# Nanobody mutations against a Trichuris Apple domain-containing protein

The target, an Apple domain-containing protein from Trichuris: MHRSTLLFIILQMLHWSLRIYAESQITYSKGSENVYYDIIYDDSCPNGWKSNAVRDYMFIGRRAKLVVVETLEACLRQCYTTPTCKSVNIFRLRKPKTAKSSPARVKCFLNESSQYDKPEMLVPLTGAVYYDNIHCTSANESI

The starting nanobody, numbered sequentially like the target: DVQLQASGGGSVQAGGSLRLSCVASQNIDDDFPVGWYRQVPGSQRERVALIFDGYTDPAGSVEGRFTISRDNAKNSIYLQMNNLKPEDSAVYYCRAQDTGEYWGQGTQVTVSS

Modelled complex:
């Protein structure tokens, strides 16, 4: 085996490894200002509903269903209990004047896919919040 | 399935206006997200307007020159295009979405200088 050929192969492998690392770092940092991790507690999920959220974005992919619920937590639970649901869009409805002491209800758009399946379908829309990776850790599971 | 029929394209001089229409084969309502897209040959489709539950893209559409609206009584969605420029020349598609994703066949818009 020629020494020049082996050295060339090693340098190519190193170059590929550095490119993959650099590209993963760029992708990881993209879009961070609207993205957050959320934990939301309710009686049905004492350890908290865990999810990733994107503020002021709406996923415009295929929906499983659209419901109006009383809380954000109810929307996350609806998705978790719906087998085809992978993500949700959330809109807060305007409060009726007669109900001004109660929280605004939530329009909950259950999506059959997520930004990881169809990233081009996550689009800007002020007032919408998108959630994915929704799960509930059981009370018996350790942190 | 929802079938969409787009119409209203044509030729117009720069500075002119056109109104595109998209008629759905089934009843659509405010809970039915709809959008208008355009495509120039060799390019990706570009979203030009979106409407959902009375909300539209807050930045406006195409420098504020395009306005999306819907008429639920007619199962129709509209794109009002004002102050048209040659770079607005494209095939325009309507898109509707519920349990499925549906596209119209497209309507050609040609803007001459």
């Amino acid at each position: 085996m020629h020494r020049s050929t082996l050295l060339f192969i090693i340098l190519q492998m190193l170059h590929w490894s550095l490119r993959i690392y650099a590209e993963s770092q760029i992708t990881y940092s993209k879009g961070s200002e609207n993205v957050y991790y959320d934990i939301i507690y309710d009686d049905s999920c004492p350890n908290g509903w865990k999810s990733n959220a994107v503020r002021d974005y709406m996923f415009i992919g295929r929906r499983a269903k659209l419901v109006v619920v009383e809380t954000l937590e109810a929307c996350l639970r609806q998705c978790y209990t719906t087998p085809t649901c992978k993500s949700v869009n959330i809109f807060r409805l305007r409060k009726p004047k007669t109900a001004k002491s109660s929280p605004a209800r939530v329009k909950c758009f259950l999506n059959e896919s997520s930004q990881y399946d169809k990233p081009e379908m996550l689009v800007p829309l002020t007032g919408a919040v998108y959630y994915d990776n929704i799960h509930c850790t059981s009370a018996n599971e350790s942190i | 399935d929802v079938q969409l029929q787009a119409s209203g394209g044509g030729s117009v001089q720069a500075g002119g206006s056109l109104r595109l229409s998209c008629v759905a084969s089934q009843n659509i309502d405010d809970d039915f997200p709809v959008g208008w897209y355009r495509q120039v040959p060799g390019s990706q489709r570009e979203r030009v307007a979106l409407i959902f539950d009375g909300y539209t893209d807050p930045a406006g559409s195409v420098e504020g020159r395009f306005t999306i609206s819907r008429d639920n009584a007619k199962n129709s969605i509209y794109l009002q295009m004002n102050n048209l420029k040659p770079e607005d020349s494209a095939v325009y598609y309507c898109r509707a979405q519920d349990t499925g994703e549906y596209w119209g066949q497209g309507t050609q818009v040609t803007v001459s200088s």

Every structure and binding outcome here is a prediction from modelling, not a measurement.

## CDR3 and CDR2

Would Gln97Tyr + Glu101Met change predicted binding relative to the starting template? In CDR3, Gln97 rests against target Ile60 and hydrogen-bonds to the target's Gly61 backbone; Glu101 has no lasting contact.

Result: Yes, predicted binding is weaker, and the model cannot place the binder reliably. A bulky ring may not fit at 97, though either mutation could be responsible.

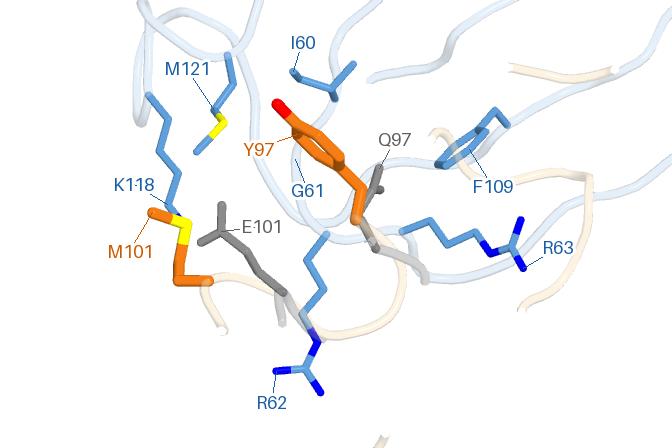
Gln97Tyr + Glu101Met overlaid on the template's pose near target Ile60 and Gly61, with old side chains gray, new ones orange and target residues blue. Throughout, dashed lines are the polar contacts of just the one model drawn; the text counts only contacts that most of the models share.

Does Phe52Ile + Asp53Ser push predicted affinity up or down? In CDR2, Phe52 nestles among target Met58, Phe91, Lys107 and Phe109, while Asp53 forms a salt bridge with that lysine.

Result: Neither, it seems, so the template stays. Ile52 retains target Met58 and Phe109, and Ser53 hydrogen-bonds to target Lys107. Keeping one position hydrophobic and the other polar apparently suffices.

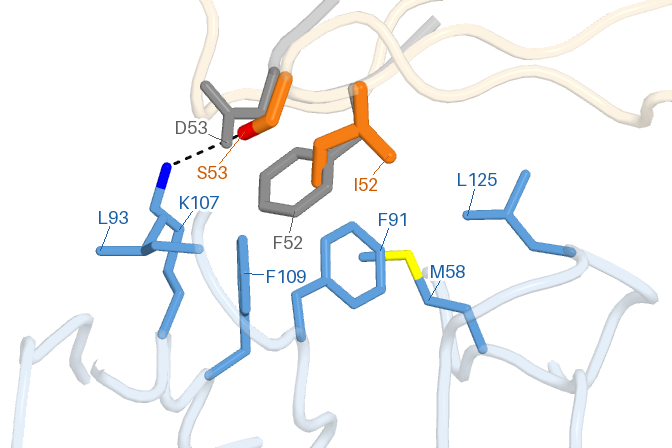
Phe52Ile + Asp53Ser beside target Met58, Lys107 and Phe109.

What happens to predicted binding with Asp57Glu + Gln97Asn? Asp57 in CDR2 only grazes target Leu125; Gln97 meets target Ile60 and Gly61.

Result: It improves greatly, and this becomes the template. Glu57 lies against target Pro124 and Leu125 and hydrogen-bonds to the backbone and side chain of target Thr126, while Asn97 keeps its predecessor's contacts. Glutamate's extra reach is a plausible reason, though the mutations are not separated.

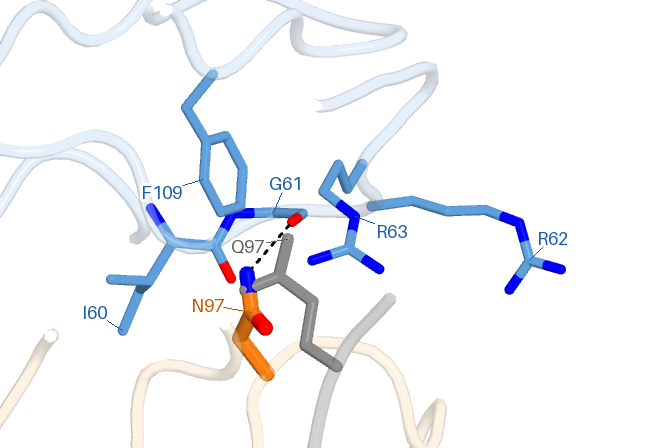
Gln97Asn beside target Ile60 and Gly61.

What does Phe52Tyr + Thr99Tyr do to predicted affinity? Phe52 occupies the target's Met58, Phe91 and Phe109 patch; Thr99 in CDR3 now has no stable contact.

Result: It lowers it sharply. Tyr52 hydrogen-bonds to target Lys107 and reaches Leu125 but leaves Met58, and Tyr99 finds no steady partner. The hydroxyl may pull the ring at 52 out of position.

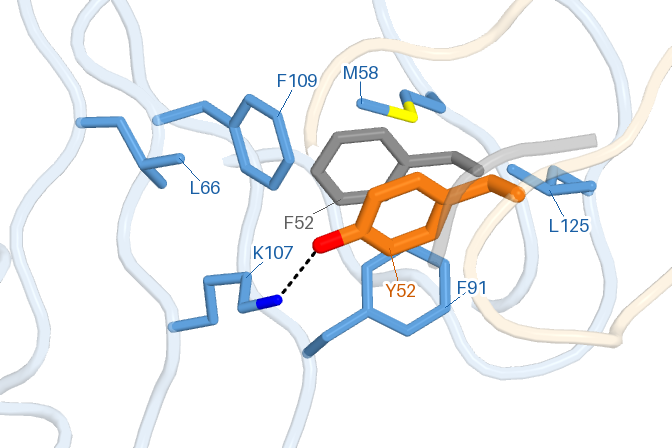
Phe52Tyr among target Met58, Phe91, Lys107 and Phe109.

Does Asp98Ser + Thr99Tyr weaken the predicted interaction? Asp98 skims target Gly61, Arg62 and Arg63, while Thr99 holds nothing consistently.

Result: Yes, greatly. Tyr99 makes a backbone hydrogen bond to target Arg62, but binder Leu50 loses target Ile60 and Leu125. Removing an acid near arginines may hurt, though Thr99Tyr, shared with the previous trial, is also suspect.

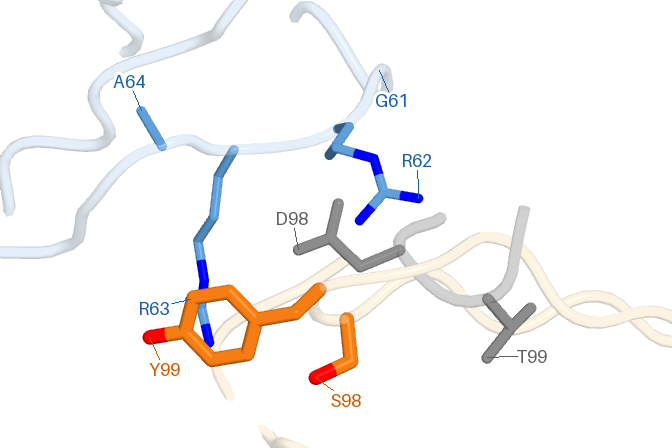
Asp98Ser + Thr99Tyr near target Arg62 and Arg63.

## CDR1 and the CDR2 contact patch

Consider Phe32Trp + Phe52Glu. Phe32 in CDR1 brushes target Arg63, and Phe52 covers target Met58, Phe91 and Phe109. Is predicted binding raised, lowered or preserved?

Result: Lowered greatly, with no dependable binding orientation. Burying a charge in a hydrophobic patch is probably costly, and tryptophan's bulk may contribute.

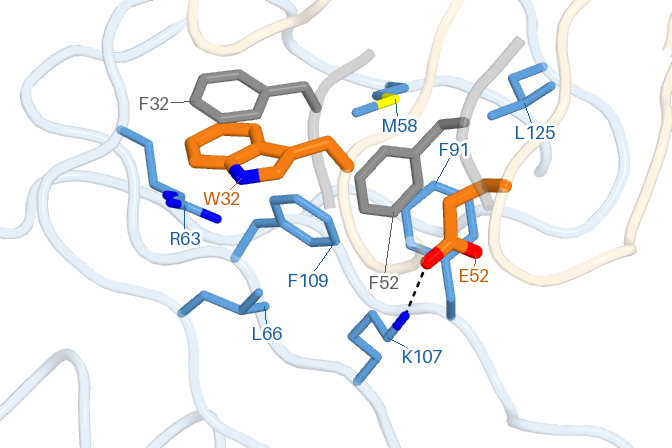
Phe32Trp + Phe52Glu near target Arg63, Phe91 and Phe109.

Would Gly54Asn + Tyr55Phe make any difference to predicted binding? Gly54 has no persistent contact. Tyr55 leans on target Phe91, Leu125 and Gly127 and hydrogen-bonds to the target's Arg92 backbone.

Result: Yes, predicted binding is much stronger, making this the template. Phe55 keeps the packing without the hydrogen bond, and Asn54 just reaches target Arg94. The contacts do not explain the gain; a less polar ring may be easier to bury.

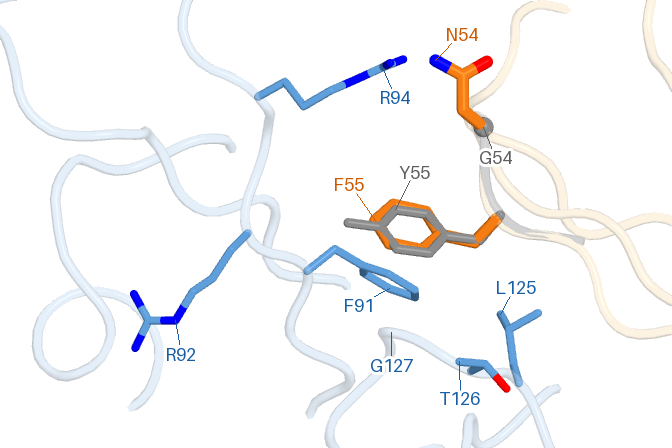
Gly54Asn + Tyr55Phe near target Phe91, Arg94 and Leu125.

Which way does Asp31Glu + Leu50Gln move predicted affinity? Asp31 in CDR1 pairs with target Lys107, touches Leu66 and hydrogen-bonds through its backbone to Arg63. Leu50 in CDR2 sits against target Ile60 and Leu125.

Result: Far down. Glu31 switches its salt bridge to target Arg63, while Gln50 shifts to target Val123 and the Pro124 backbone. These new polar bonds probably cannot replace the lysine pairing and hydrophobic packing.

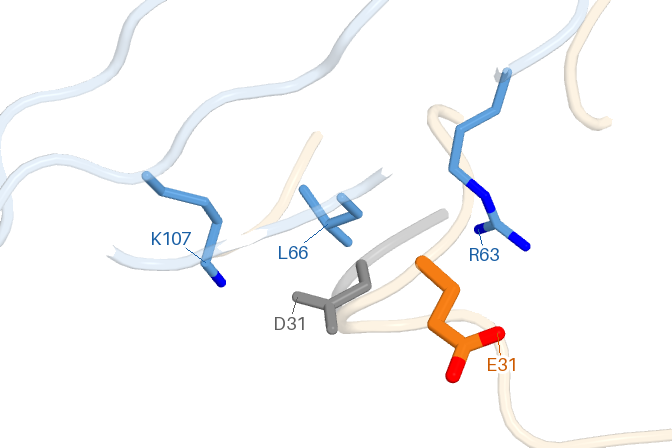
Asp31Glu beside target Arg63, Leu66 and Lys107.

How does predicted binding fare with Phe55Leu + Glu57Leu? Phe55 contacts target Phe91, Leu125 and Gly127; Glu57 hydrogen-bonds to target Thr126.

Result: It gets much weaker, and the binder's placement becomes uncertain. Leucine side chains offer neither a flat ring nor hydrogen bonds, and either loss could matter.

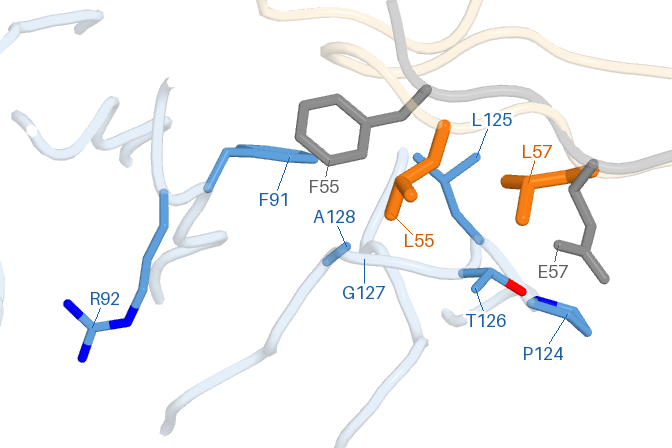
Phe55Leu + Glu57Leu overlaid on the template's pose near target Phe91, Leu125 and Thr126.

What does Asp30Leu + Asp53Gly do to the modelled affinity? Asp30 in CDR1 lightly touches target Lys107, with which Asp53 forms a salt bridge.

Result: It lowers it substantially. Neither replacement holds a contact, although binder Asp29 gains a salt bridge to target Arg63. Since Ser53 was tolerated earlier, the likely cost is losing any polar partner at 53, or a second nearby acid.

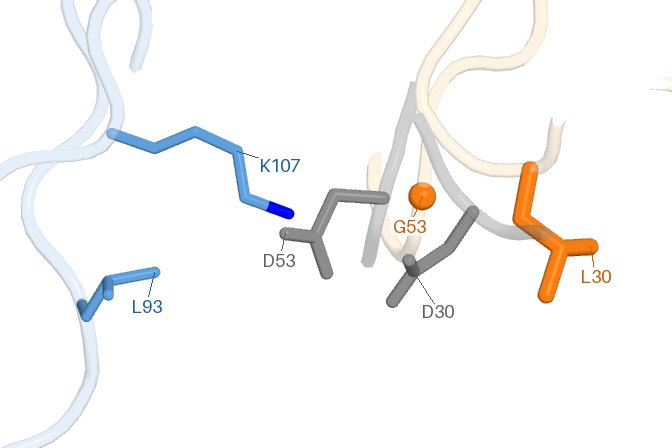
Asp30Leu + Asp53Gly near target Leu93 and Lys107.

## Positions facing the target's loops and neighbouring strands

Does Phe55Arg + Asn97Ser loosen the predicted interaction? Phe55 lies on target Phe91, Leu125 and Gly127. In this template, Asn97 hydrogen-bonds to the backbones of target Ile60 and Gly61.

Result: Yes, considerably. Arg55 makes only glancing contact, and Ser97 touches target Ile60 without the hydrogen bonds. Arginine probably suits this nonpolar surface poorly, and serine may be too short.

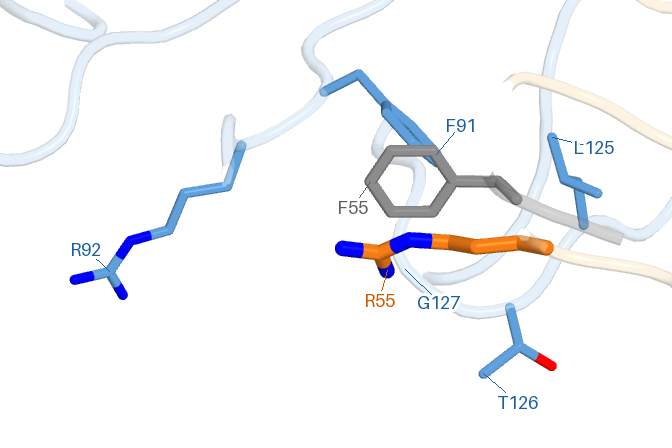
Phe55Arg near target Phe91, Arg92 and Gly127.

Take Glu57Ser + Asn97Gln. Glu57 spans target Pro124 to Thr126, and Asn97 bonds to the target's Ile60 and Gly61 backbones. Does predicted binding rise, fall or hold?

Result: It falls steeply. Ser57 bonds only to the target's Pro124 backbone, and Gln97 loses the hydrogen bond to target Ile60. Binder Asp53 also loses its salt bridge. Side-chain length may matter at both mutated positions.

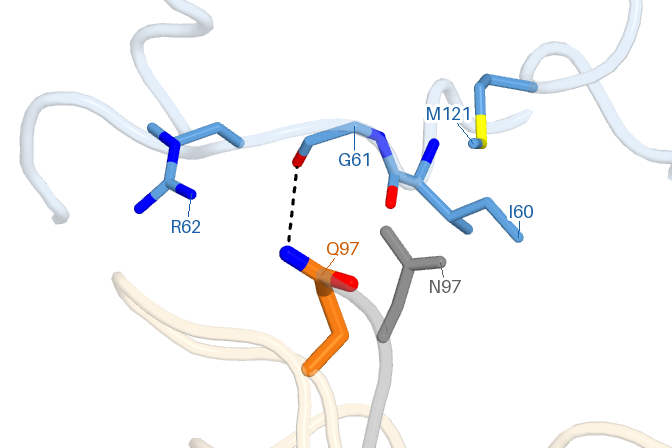
Asn97Gln beside target Ile60 and Gly61.

Would Leu50Arg + Phe52Arg alter predicted binding? Together, Leu50 and Phe52 cover target Met58, Ile60, Phe91, Lys107, Phe109 and Leu125.

Result: Yes, it is far weaker, and no convincing bound arrangement emerges. The arginines would likely bury positive charge on a greasy surface, close to target Lys107.

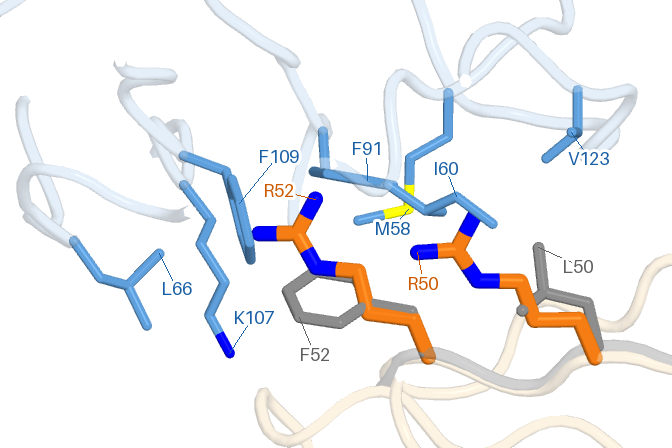
Leu50Arg + Phe52Arg overlaid on the template's pose near target Ile60, Phe91 and Lys107.

Does Asp31Thr + Glu57Asp send predicted affinity up or down? Asp31 contacts target Arg63, Leu66 and Lys107; Glu57 hydrogen-bonds to target Thr126.

Result: Down. Thr31 keeps target Arg63 and Leu66, and binder Asp30 takes over the lysine salt bridge, perhaps softening the loss. Asp57 scarcely reaches the target, suggesting that charge without length is insufficient.

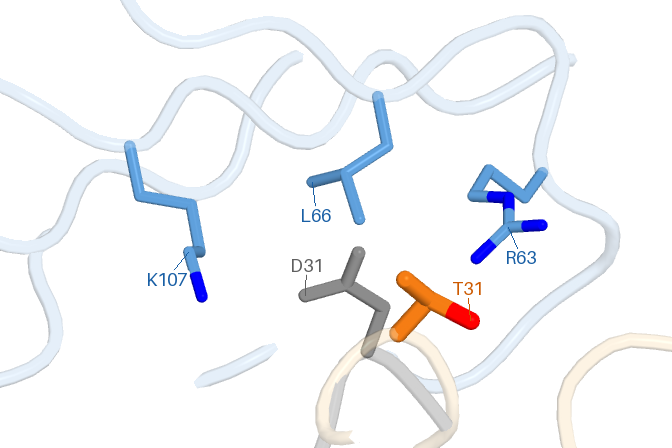
Asp31Thr beside target Arg63, Leu66 and Lys107.

What happens to modelled binding with Glu57Tyr + Asn97Lys? Glu57 bonds to target Thr126, and Asn97 to the target's Ile60 and Gly61 backbones.

Result: It weakens greatly, and the model finds no trustworthy placement. Tyrosine may be too bulky for its site, and lysine may be repelled by target Arg62 and Arg63.

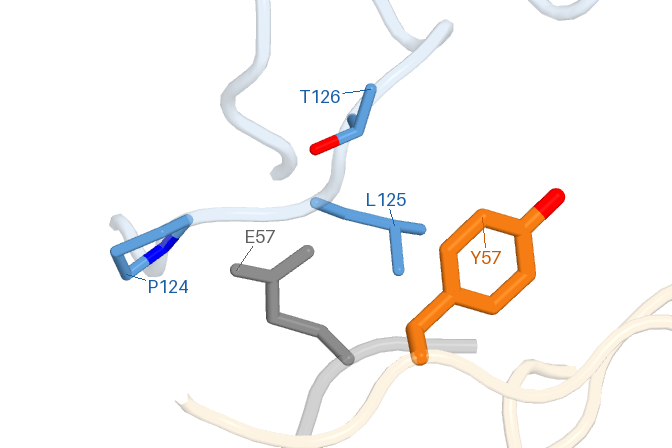
Glu57Tyr beside target Pro124, Leu125 and Thr126.

What does Phe55Leu + Asp98Gln do to predicted affinity? Phe55 rests on target Phe91, Leu125 and Gly127; Asp98 hovers by target Gly61, Arg62 and Arg63.

Result: It lowers it markedly. Leu55 keeps the same partners, Gln98 has no steady contact, and binder Pro33 and Phe52 lose target Phe109 and Lys107, respectively. Leucine may fill the space less well, or the missing acid may matter, as suspected with Asp98Ser.

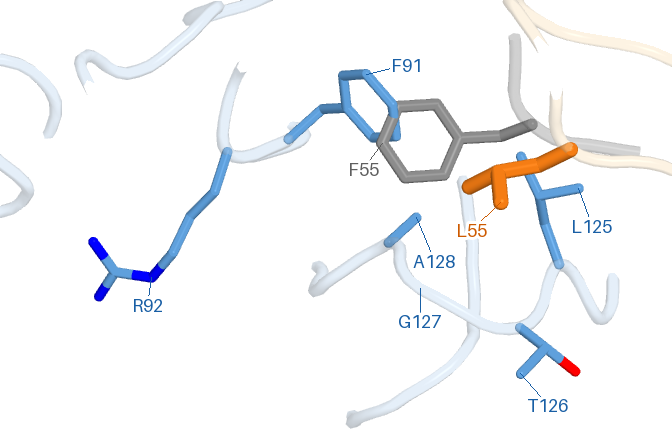
Phe55Leu near target Phe91, Leu125 and Gly127.

## What the target wants

The best design carries Gly54Asn + Tyr55Phe + Asp57Glu + Gln97Asn and is predicted to bind far more strongly than the starting nanobody.

Its sequence: DVQLQASGGGSVQAGGSLRLSCVASQNIDDDFPVGWYRQVPGSQRERVALIFDNFTEPAGSVEGRFTISRDNAKNSIYLQMNNLKPEDSAVYYCRANDTGEYWGQGTQVTVSS

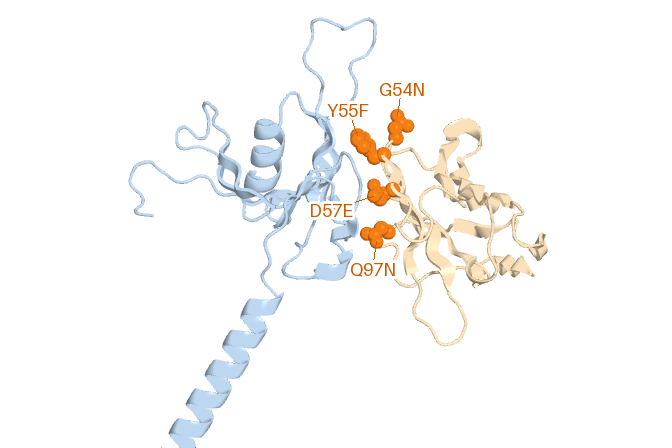
The final complex, with the target pale blue, the binder pale orange and side chains that differ from the start as orange spheres.

The predictions favor a hydrophobic centre: binder Pro33, Leu50, Phe52 and Phe55 over target Met58, Ile60, Phe91, Phe109 and Leu125, with framework Arg47 against target Val123. Isoleucine appears tolerable at binder position 52.

Around that centre, they favor polar side chains of the right length. Binder Glu57 reaches target Thr126, and binder Asn97 bonds to the target's Ile60 and Gly61 backbones. Binder Asp31 and Asp53 pair with target Lys107, although serine can serve at 53. Binder Asn54 and Asp98 seem worth keeping despite their light contacts.

The predictions disfavor charged or polar replacements in the centre, shorter or nonpolar residues at binder position 57, bulky ones at 97 or 99, and stripping acids from near the target's lysine and arginines. Because every mutation came in a pair, these single-position preferences remain inferences.